# A nanobody against a Nonomuraea STAS domain

The target, a STAS domain-containing protein from Nonomuraea: MLRVTVRRDRSAVVVALKGELDLHTQPLAEDAFAQVLTETAPHPSGVIADLSELTFCDSTGLSALISARHRLAADGRPLVLAGVHDRVTQVLSLTGLDRVFGCYATVAEAASALDQDG

The starting binder, a 124-residue nanobody: DVQLVESGGGLVQPGGSLRLSCAYSGSTSSIKIIDWYRQAPGKERELVAGIINYAGSSADSTNYADSVKGRFTISRDSAKNTVYLQMNSLKPEDTAVYYCNALVLRGDPASIYWGQGTQVTVSS

In silico complex, binder last:
């Protein structure tokens, strides 16, 4: 089960993923990131994937995050990760994906980083 | 492209053992993760075990679903481009089609590739 919420935090858009991001639930996450791309407001500083309540993520879940990053970057919007913990931190480090994503301990830190960059 | 072929499935009695193979080919240096999934009749496909594929280490990072911990072991033979799933102490609820899949990062975006699956049946 995955619950996805989208909210604004200052100039960034936060996509919160709660539960399990896997083969069955990845379409919910992809839909949420696609909705951010169709938003007409001209200037979010970036998008934050809040993973603090993510309890599980497999290879298909990681693929969905990477695809979202690619599409957002084509629209000029960075995608960063917040609330990365334990197992997800290990997977990102060992695969080298921590060099692909900006990773932050909290949403507040991620939002501050995006404001400084512009 | 990456291609995955599973083999080693079959019929086994409860308590028995079986070893599945996932042979991978193509752009194999770009494979970052290989996972085993299974799909039992009438159920959704679920993760069984995964292994991170990276160069320069003799130790692999592995992970398992709670339902198989202590019974299943995932391992890699990179010289043969094969990932194995050793399944011990098999139970009827392990009956499923087993699929391997690969997360491939050759730039941006990543790709997921699936094998065709191999049937495992645990029955007396």
């Amino acid at each position: 089960m995955l619950r996805v919420t989208v909210r604004r935090d200052r100039s960034a858009v936060v996509v919160a993923l709660k539960g399990e991001l896997d083969l069955h639930t990845q379409p919910l996450a992809e839909d949420a990131f696609a909705q951010v791309l169709t938003e007409t407001a001209p200037h979010p500083s970036g998008v934050i994937a809040d993973l603090s309540e993510l309890t599980f993520c497999d290879s298909t879940g990681l693929s969905a995050l990477i695809s979202a990053r690619h599409r957002l970057a084509a629209d000029g919007r960075p995608l960063v990760l917040a609330g990365v913990h334990d197992r997800v931190t290990q997977v990102l480090s060992l695969t080298g994906l921590d060099r692909v994503f900006g990773c932050y301990a909290t949403v507040a830190e991620a939002a501050s980083a995006l404001d400084q960059d512009g | 492209d990456v291609q995955l072929v599973e083999s080693g499935g079959g019929l086994v009695q409860p308590g028995g053992s079986l070893r599945l193979s996932c042979a991978y080919s193509g752009s194999t240096s770009s494979i970052k993760i290989i996972d085993w999934y299974r799909q039992a009749p009438g159920k959704e496909r679920e993760l069984v075990a995964g292994i991170i594929n990276y160069a320069g280490s003799s130790a692999d990072s592995t992970n398992y679903a709670d339902s198989v911990k202590g019974r299943f072991t995932i391992s890699r033979d990179s010289a043969k481009n094969t990932v194995y799933l050793q399944m011990n102490s098999l139970k009827p609820e392990d009956t499923a089609v087993y699929y391997c899949n690969a997360l491939v990062l050759r730039g941006d975006p990543a790709s997921i590739y699936w094998g065709q699956g191999t049937q495992v049946t645990v029955s007396s």

Numbering is sequential along each chain, not by an antibody scheme. All structures and outcomes below were computed, and none was confirmed by experiment.

At the start, the binder's CDR3 loop lay along the target helix running from Ser59 to His70. CDR1 and CDR2 reached a second helical patch, target Val91, Leu94 and Thr95, while the framework met the loop residues Leu23, His24, Phe56 and Asp58.

Every edit was to the binder. Each round was built on and compared with the working design, the best so far, and its edits were kept only if they improved on it.

## CDR3 along the Ser59 helix

With Leu103Ile and Ile112Tyr in place in round 1, the binder was predicted to underperform the starting design. Leu103 had rested on target Leu62 and Ser63, and Ile112 on Ser59, Thr60 and Ser63. The variant had no reliable pose, so its contacts were unknown. An earlier branch at 103 or a large ring at 112 may have fitted the helix poorly.

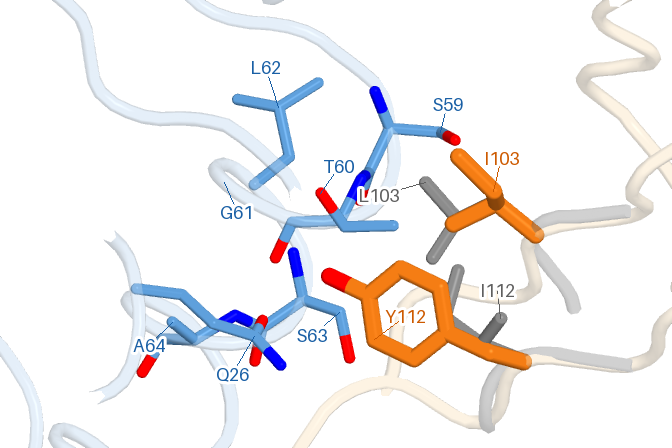
Leu103Ile and Ile112Tyr laid onto the earlier pose near target Ser59, Thr60, Leu62 and Ser63, with old side chains gray, new ones orange and target residues blue. Here and below, any dashes link polar atoms that lie close in one sampled model; the text follows the consensus of the predictions, so the two can differ.

Round 2 brought Ala110Pro and Ile112His, and predicted binding improved. Ala110 had touched only target Ile66, whereas proline also covered Ser63 and Ser67 and may have stiffened the loop. His112 kept isoleucine's partners, Ser59, Thr60 and Ser63, whose hydroxyls plausibly suited a polar ring. Elsewhere, the backbone of binder Asp60 gained a hydrogen bond to target Arg87, while binder Asn101 lost one to Ser59. Both edits entered the working design, their separate contributions unknown.

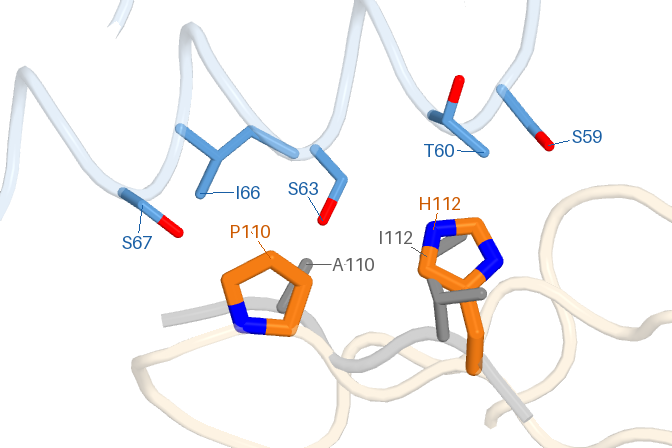
Ala110Pro and Ile112His beside target Ser59, Thr60, Ser63, Ile66 and Ser67.

The Asp108Asn and His112Val variant of round 3 seemed, by prediction, to bind far less strongly than the working design. No dependable pose emerged. Asp108 had by then only grazed target His70, but asparagine removed its charge, and valine replaced the ring over Ser59, Thr60 and Ser63 with a short nonpolar group.

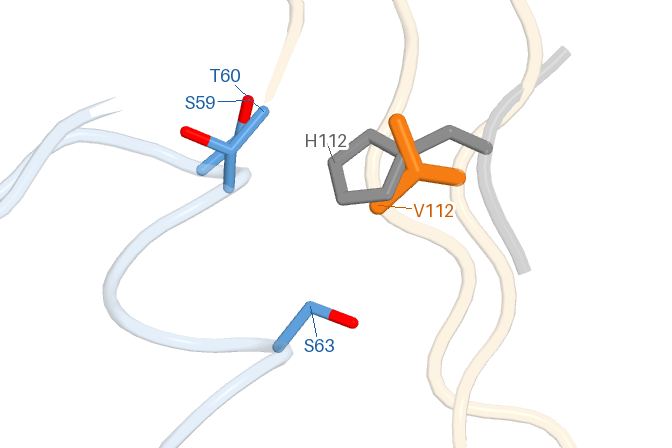
His112Val next to target Ser59, Thr60 and Ser63.

## The Leu94 and Thr95 patch and the area around Ser59

When Lys32Thr and Tyr54Arg were made in round 4, the binder was expected to bind much worse. Lys32 in CDR1 had hydrogen-bonded to the backbone of target Thr95, and Tyr54 in CDR2 had leaned on Leu94. The variant could not be placed with confidence. Threonine shortened the reach at 32, and arginine brought a charge toward a hydrophobic partner.

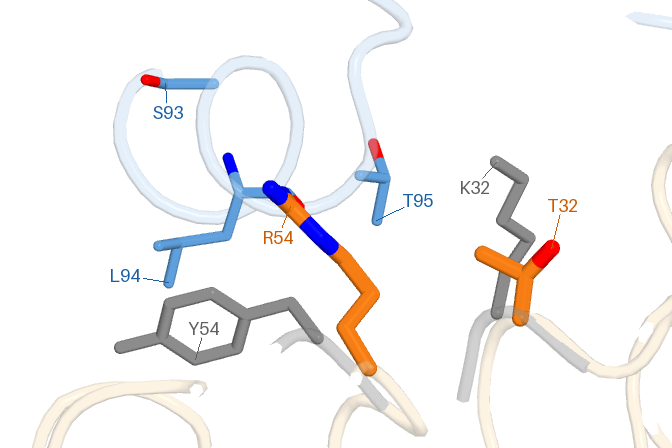
Lys32Thr and Tyr54Arg near target Ser93, Leu94 and Thr95.

For Leu103Phe and His112Lys, in round 5, the model expected binding to fall sharply. Both original side chains had met target Ser59, and the histidine also covered Thr60 and Ser63. With the pose unresolved, one could only infer that a bulky ring or a flexible cation was hard to accommodate against these small residues.

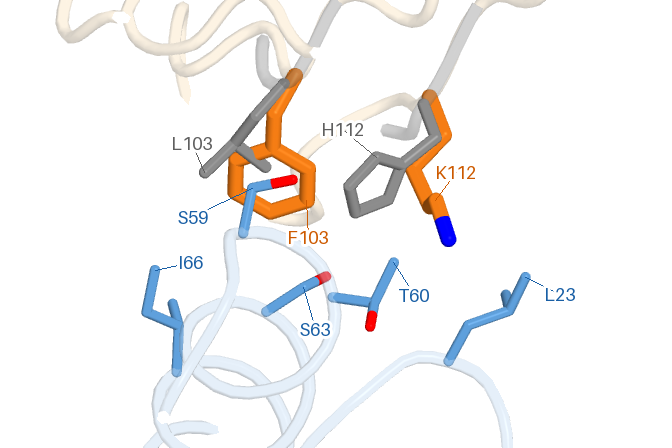
Leu103Phe and His112Lys laid onto the earlier pose near target Ser59, Thr60, Ser63 and Ile66.

Carrying Ile33Ser and Asp35Thr in round 6, the modelled complex appeared far less stable. In CDR1, Ile33 had spanned target Ser59 and Thr95, while Asp35 hydrogen-bonded to Ser59. No trustworthy pose remained. The pair gave up both nonpolar bulk and a carboxylate, a good acceptor for a serine hydroxyl, and either loss could have mattered.

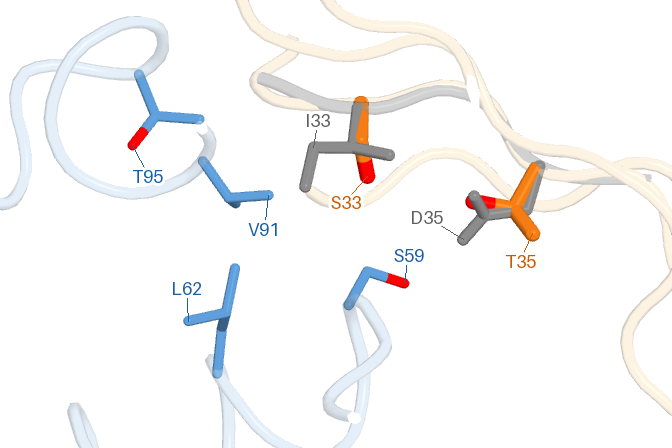
Ile33Ser and Asp35Thr laid onto the earlier pose near target Ser59, Leu62, Val91 and Thr95.

With Lys32Met and Leu105Ile in round 7, the binder was predicted to fall well short of the working design. Methionine lacked the amine with which Lys32 could bond to the target's Thr95 backbone. Isoleucine kept a hydrophobic group at 105, where leucine had met target Ile66, but changed its branching. The pose was too uncertain to show which edit was responsible.

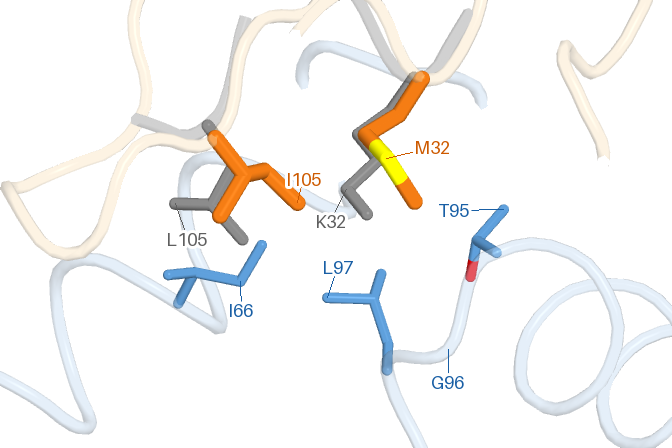
Lys32Met and Leu105Ile near target Ile66, Thr95, Gly96 and Leu97.

Round 8 paired Lys32Thr with Leu105Tyr, and predicted binding stayed about the same. Thr32 sat against target Thr95 in place of the hydrogen bond, Tyr105 reached Leu97 as well as Ile66, and binder Ile52 regained a contact with Thr95. Added packing may have offset the lost bond. The edits were not kept, but they showed that lysine at 32 was replaceable, casting more suspicion on Tyr54Arg in round 4.

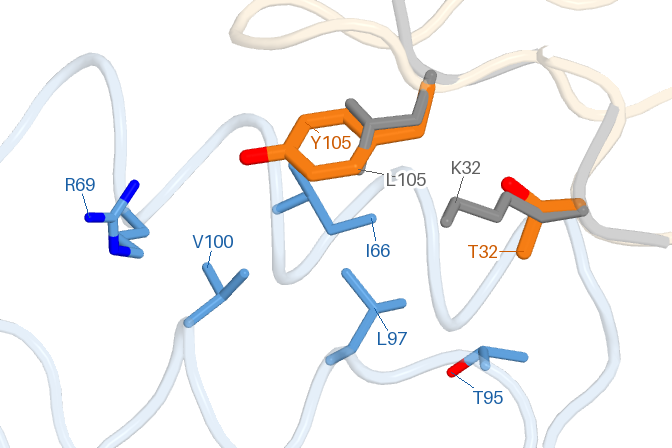
Lys32Thr and Leu105Tyr near target Ile66, Arg69, Thr95 and Leu97.

In round 9, the Asp35Asn and Tyr54Gly variant seemed to bind far more weakly in the prediction. It found no convincing pose. Asparagine could in principle still have bonded to target Ser59, though without aspartate's charge, while glycine removed the whole side chain that had met Leu94.

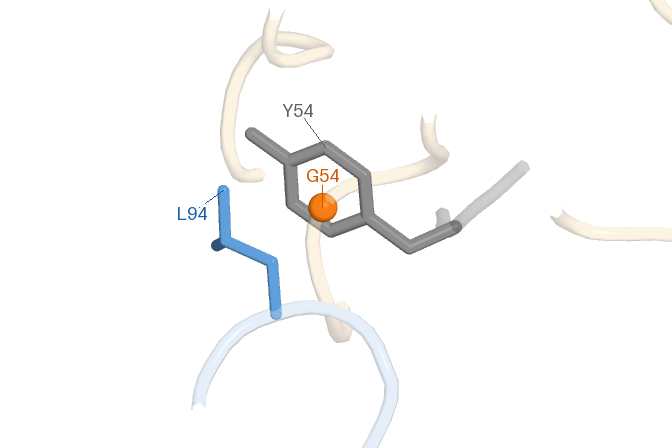
Tyr54Gly laid onto the earlier pose beside target Leu94.

## CDR2 and CDR3 across the two helices

Once Ile52Val and Leu103Gln were made in round 10, much poorer binding was expected. Ile52 had nestled against target Val91 and Leu94, and Leu103 against Ser59. Valine trimmed one carbon from the first side chain, and glutamine made the second polar. Glutamine was the larger chemical change, but without a credible pose the cause stayed open.

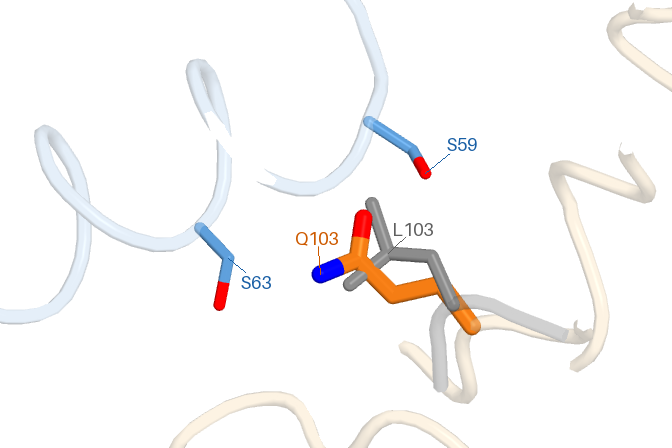
Leu103Gln laid onto the earlier pose near target Ser59 and Ser63.

For Tyr54Val and His112Met, in round 11, the model expected a steep drop in binding. The variant's placement was unreliable. Each edit removed a ring, one from target Leu94 and the other from Ser59, Thr60 and Ser63, and a nonpolar replacement at both sites was apparently not enough.

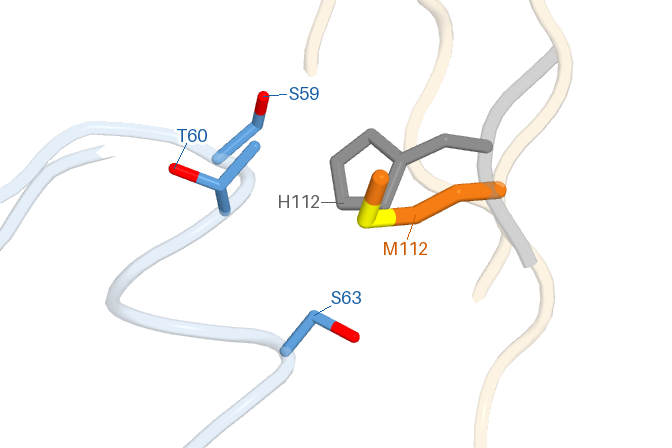
His112Met beside target Ser59, Thr60 and Ser63.

Carrying Tyr54Phe and Leu105Met in round 12, the computed complex looked much less stable. Both edits were conservative: phenylalanine kept a ring for target Leu94, and methionine stayed hydrophobic for Ile66. No firm pose was obtained, and the earlier contacts did not explain so large a loss.

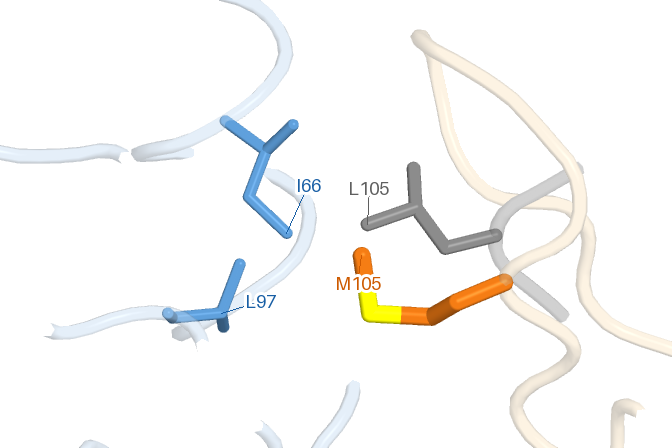
Leu105Met near target Ile66 and Leu97.

With Ile52Glu and Asp108Gly in round 13, the binder was predicted to trail the working design by a wide margin. Its pose was undetermined. Glutamate put a charge where isoleucine had met target Val91 and Leu94, which probably carried a cost for shedding water. Glycine removed the side chain that had brushed His70 and may have loosened CDR3.

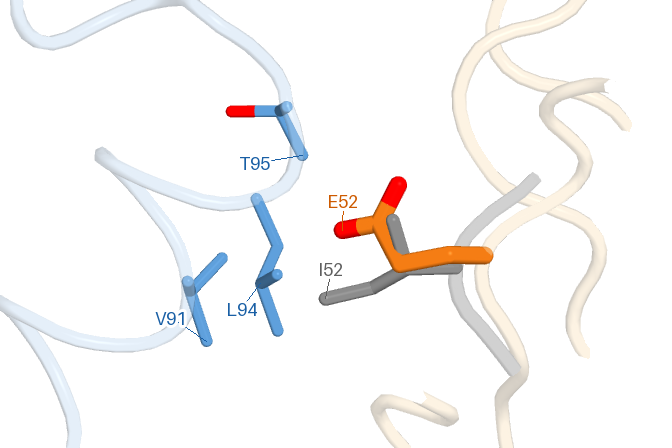
Ile52Glu facing target Val91, Leu94 and Thr95.

Round 14 combined Leu103His with Asp108Thr, and predicted binding was far worse. Leu103 had lain on target Ser59, with Asp108 just reaching His70, and the variant gave no usable pose. Four different replacements at 103 had now accompanied losses. That suggested a preference for leucine, although none was tested alone.

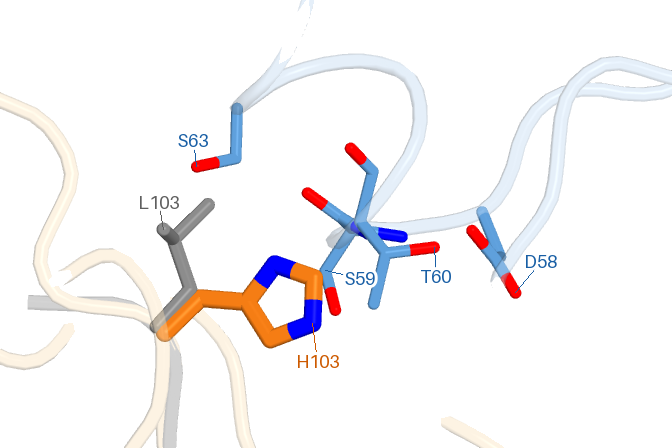
Leu103His laid onto the earlier pose near target Asp58, Ser59, Thr60 and Ser63.

## The CDR3 tip at His70 and the Val91 patch

The Gly56Asn and Pro109Leu variant of round 15 seemed to bind more strongly in the prediction. Binder position 56, in CDR2, had no steady target contact before or after. Pro109 had only skimmed target Ser67, whereas the longer leucine settled against His70, and neighbouring binder Asp108 recovered the salt bridge to Arg69 seen at the start. A better seated CDR3 tip was the likely explanation, though an indirect effect of Asn56 could not be excluded. Both edits were carried forward.

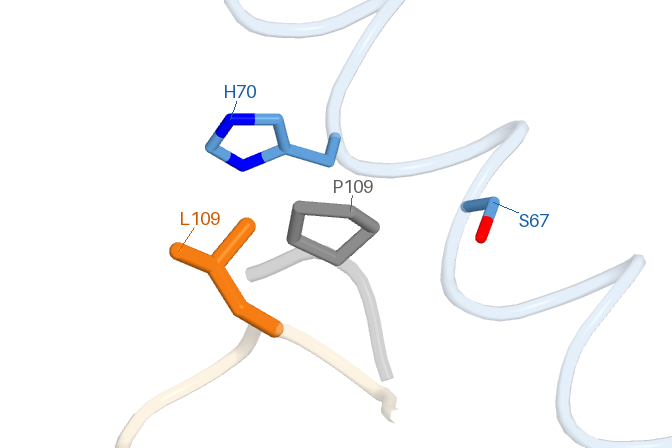
Pro109Leu beside target Ser67 and His70.

When Ile52Trp and His112Leu were made in round 16, the binder was expected to bind far worse. Trp52 still covered target Val91, Leu94 and Thr95, and Leu112 still covered Ser59, Thr60 and Ser63. However, leucine could not keep the hydrogen bond that His112 now made to Ser63, and binder Asp60 left target Gln90. New hydrogen bonds to Ser59 and Leu94 appeared elsewhere, so the contacts only partly explained the loss.

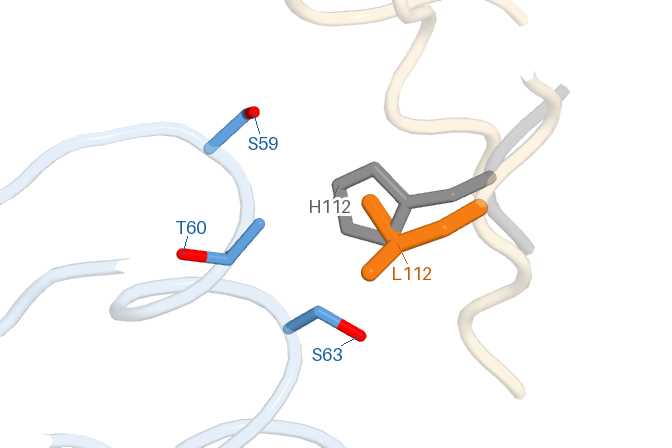
His112Leu against target Ser59, Thr60 and Ser63.

For Ile33Thr and Ile52Arg, in round 17, the model expected binding to fall heavily. Thr33 held target Ser59 but lost Thr95. Where Ile52 had fitted against Val91, Leu94 and Thr95, arginine left Val91 and made only glancing contact with Cys57, Asp58, Ser59, Leu94 and Thr95. Binder Asp60 again lost Gln90. Two more polar side chains apparently left the largely hydrophobic patch poorly covered.

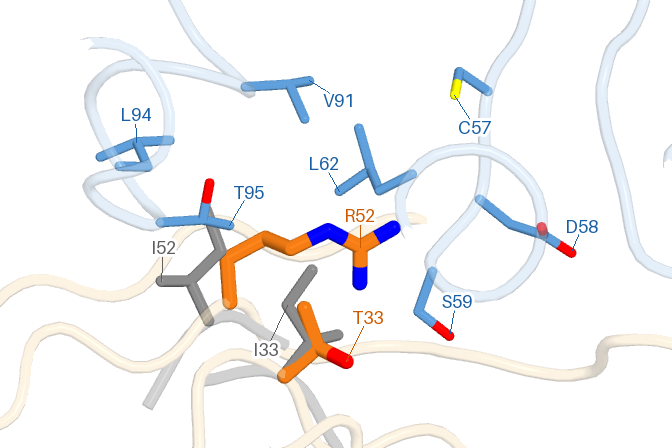
Ile33Thr and Ile52Arg near target Asp58, Ser59, Val91, Leu94 and Thr95.

Carrying Ile52Val and Leu105Ile in round 18, the modelled complex appeared more stable, and both edits were kept. Val52 retained target Val91 and Leu94 but released Thr95, while Ile105 met Ile66 and Leu97 as leucine had. Binder Ser61 took over Gln90 from Asp60 and hydrogen-bonded to both Gln90 and Arg87, perhaps because the smaller valine let that region settle differently. Each edit had earlier been part of a losing pair, which pointed toward Lys32Met and Leu103Gln in those rounds, although the working design had changed since.

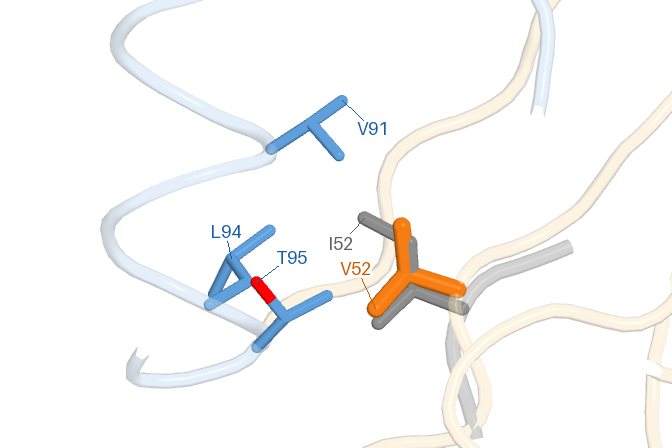
Ile52Val against target Val91, Leu94 and Thr95.

## What the target wants from a binder

The best design overall came from round 18 and carried Ile52Val, Gly56Asn, Leu105Ile, Pro109Leu, Ala110Pro and Ile112His. It was predicted to bind far better than the start, with moderate confidence in its interface.

Its sequence: DVQLVESGGGLVQPGGSLRLSCAYSGSTSSIKIIDWYRQAPGKERELVAGIVNYANSSADSTNYADSVKGRFTISRDSAKNTVYLQMNSLKPEDTAVYYCNALVIRGDLPSHYWGQGTQVTVSS

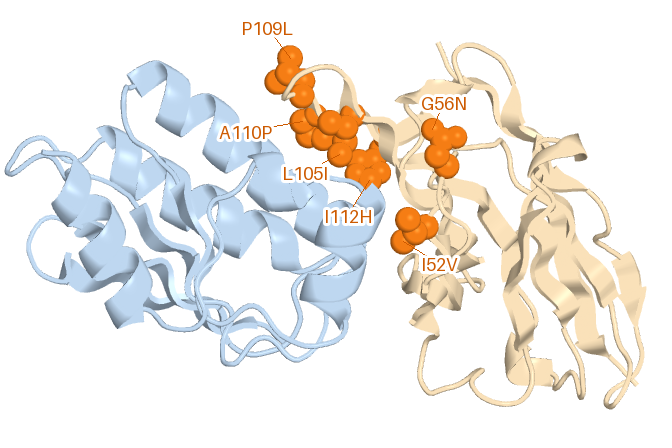
The whole final complex, with the target pale blue, the binder pale orange and the side chains that differ from the start as orange spheres.

Along the target's Ser59 helix, the predictions favored binder His112 over Ser59, Thr60 and Ser63, with a hydrogen bond to the last, and Asp35 and Leu103 at Ser59. Farther along, they favored Pro110 on Ser63, Ile66 and Ser67, Leu109 on His70, and an acidic Asp108 for Arg69.

At the hydrophobic patches, they favored compact, branched binder side chains: Val52 for target Val91 and Leu94, and Ile105 for Ile66 and Leu97, where a tyrosine was also tolerated. Binder Ser61 supplied hydrogen bonds to Arg87 and Gln90. The unedited framework residues Tyr37, Glu44, Arg45 and Leu47 held the target loops at Leu23, His24, Phe56 and Asp58.

Because edits always came in pairs, the warnings were less specific. The predictions disfavored variants with a charge or a large ring at binder position 52, a polar residue at 33, or any tested substitute for Asp35, Tyr54, Leu103, Asp108 or His112.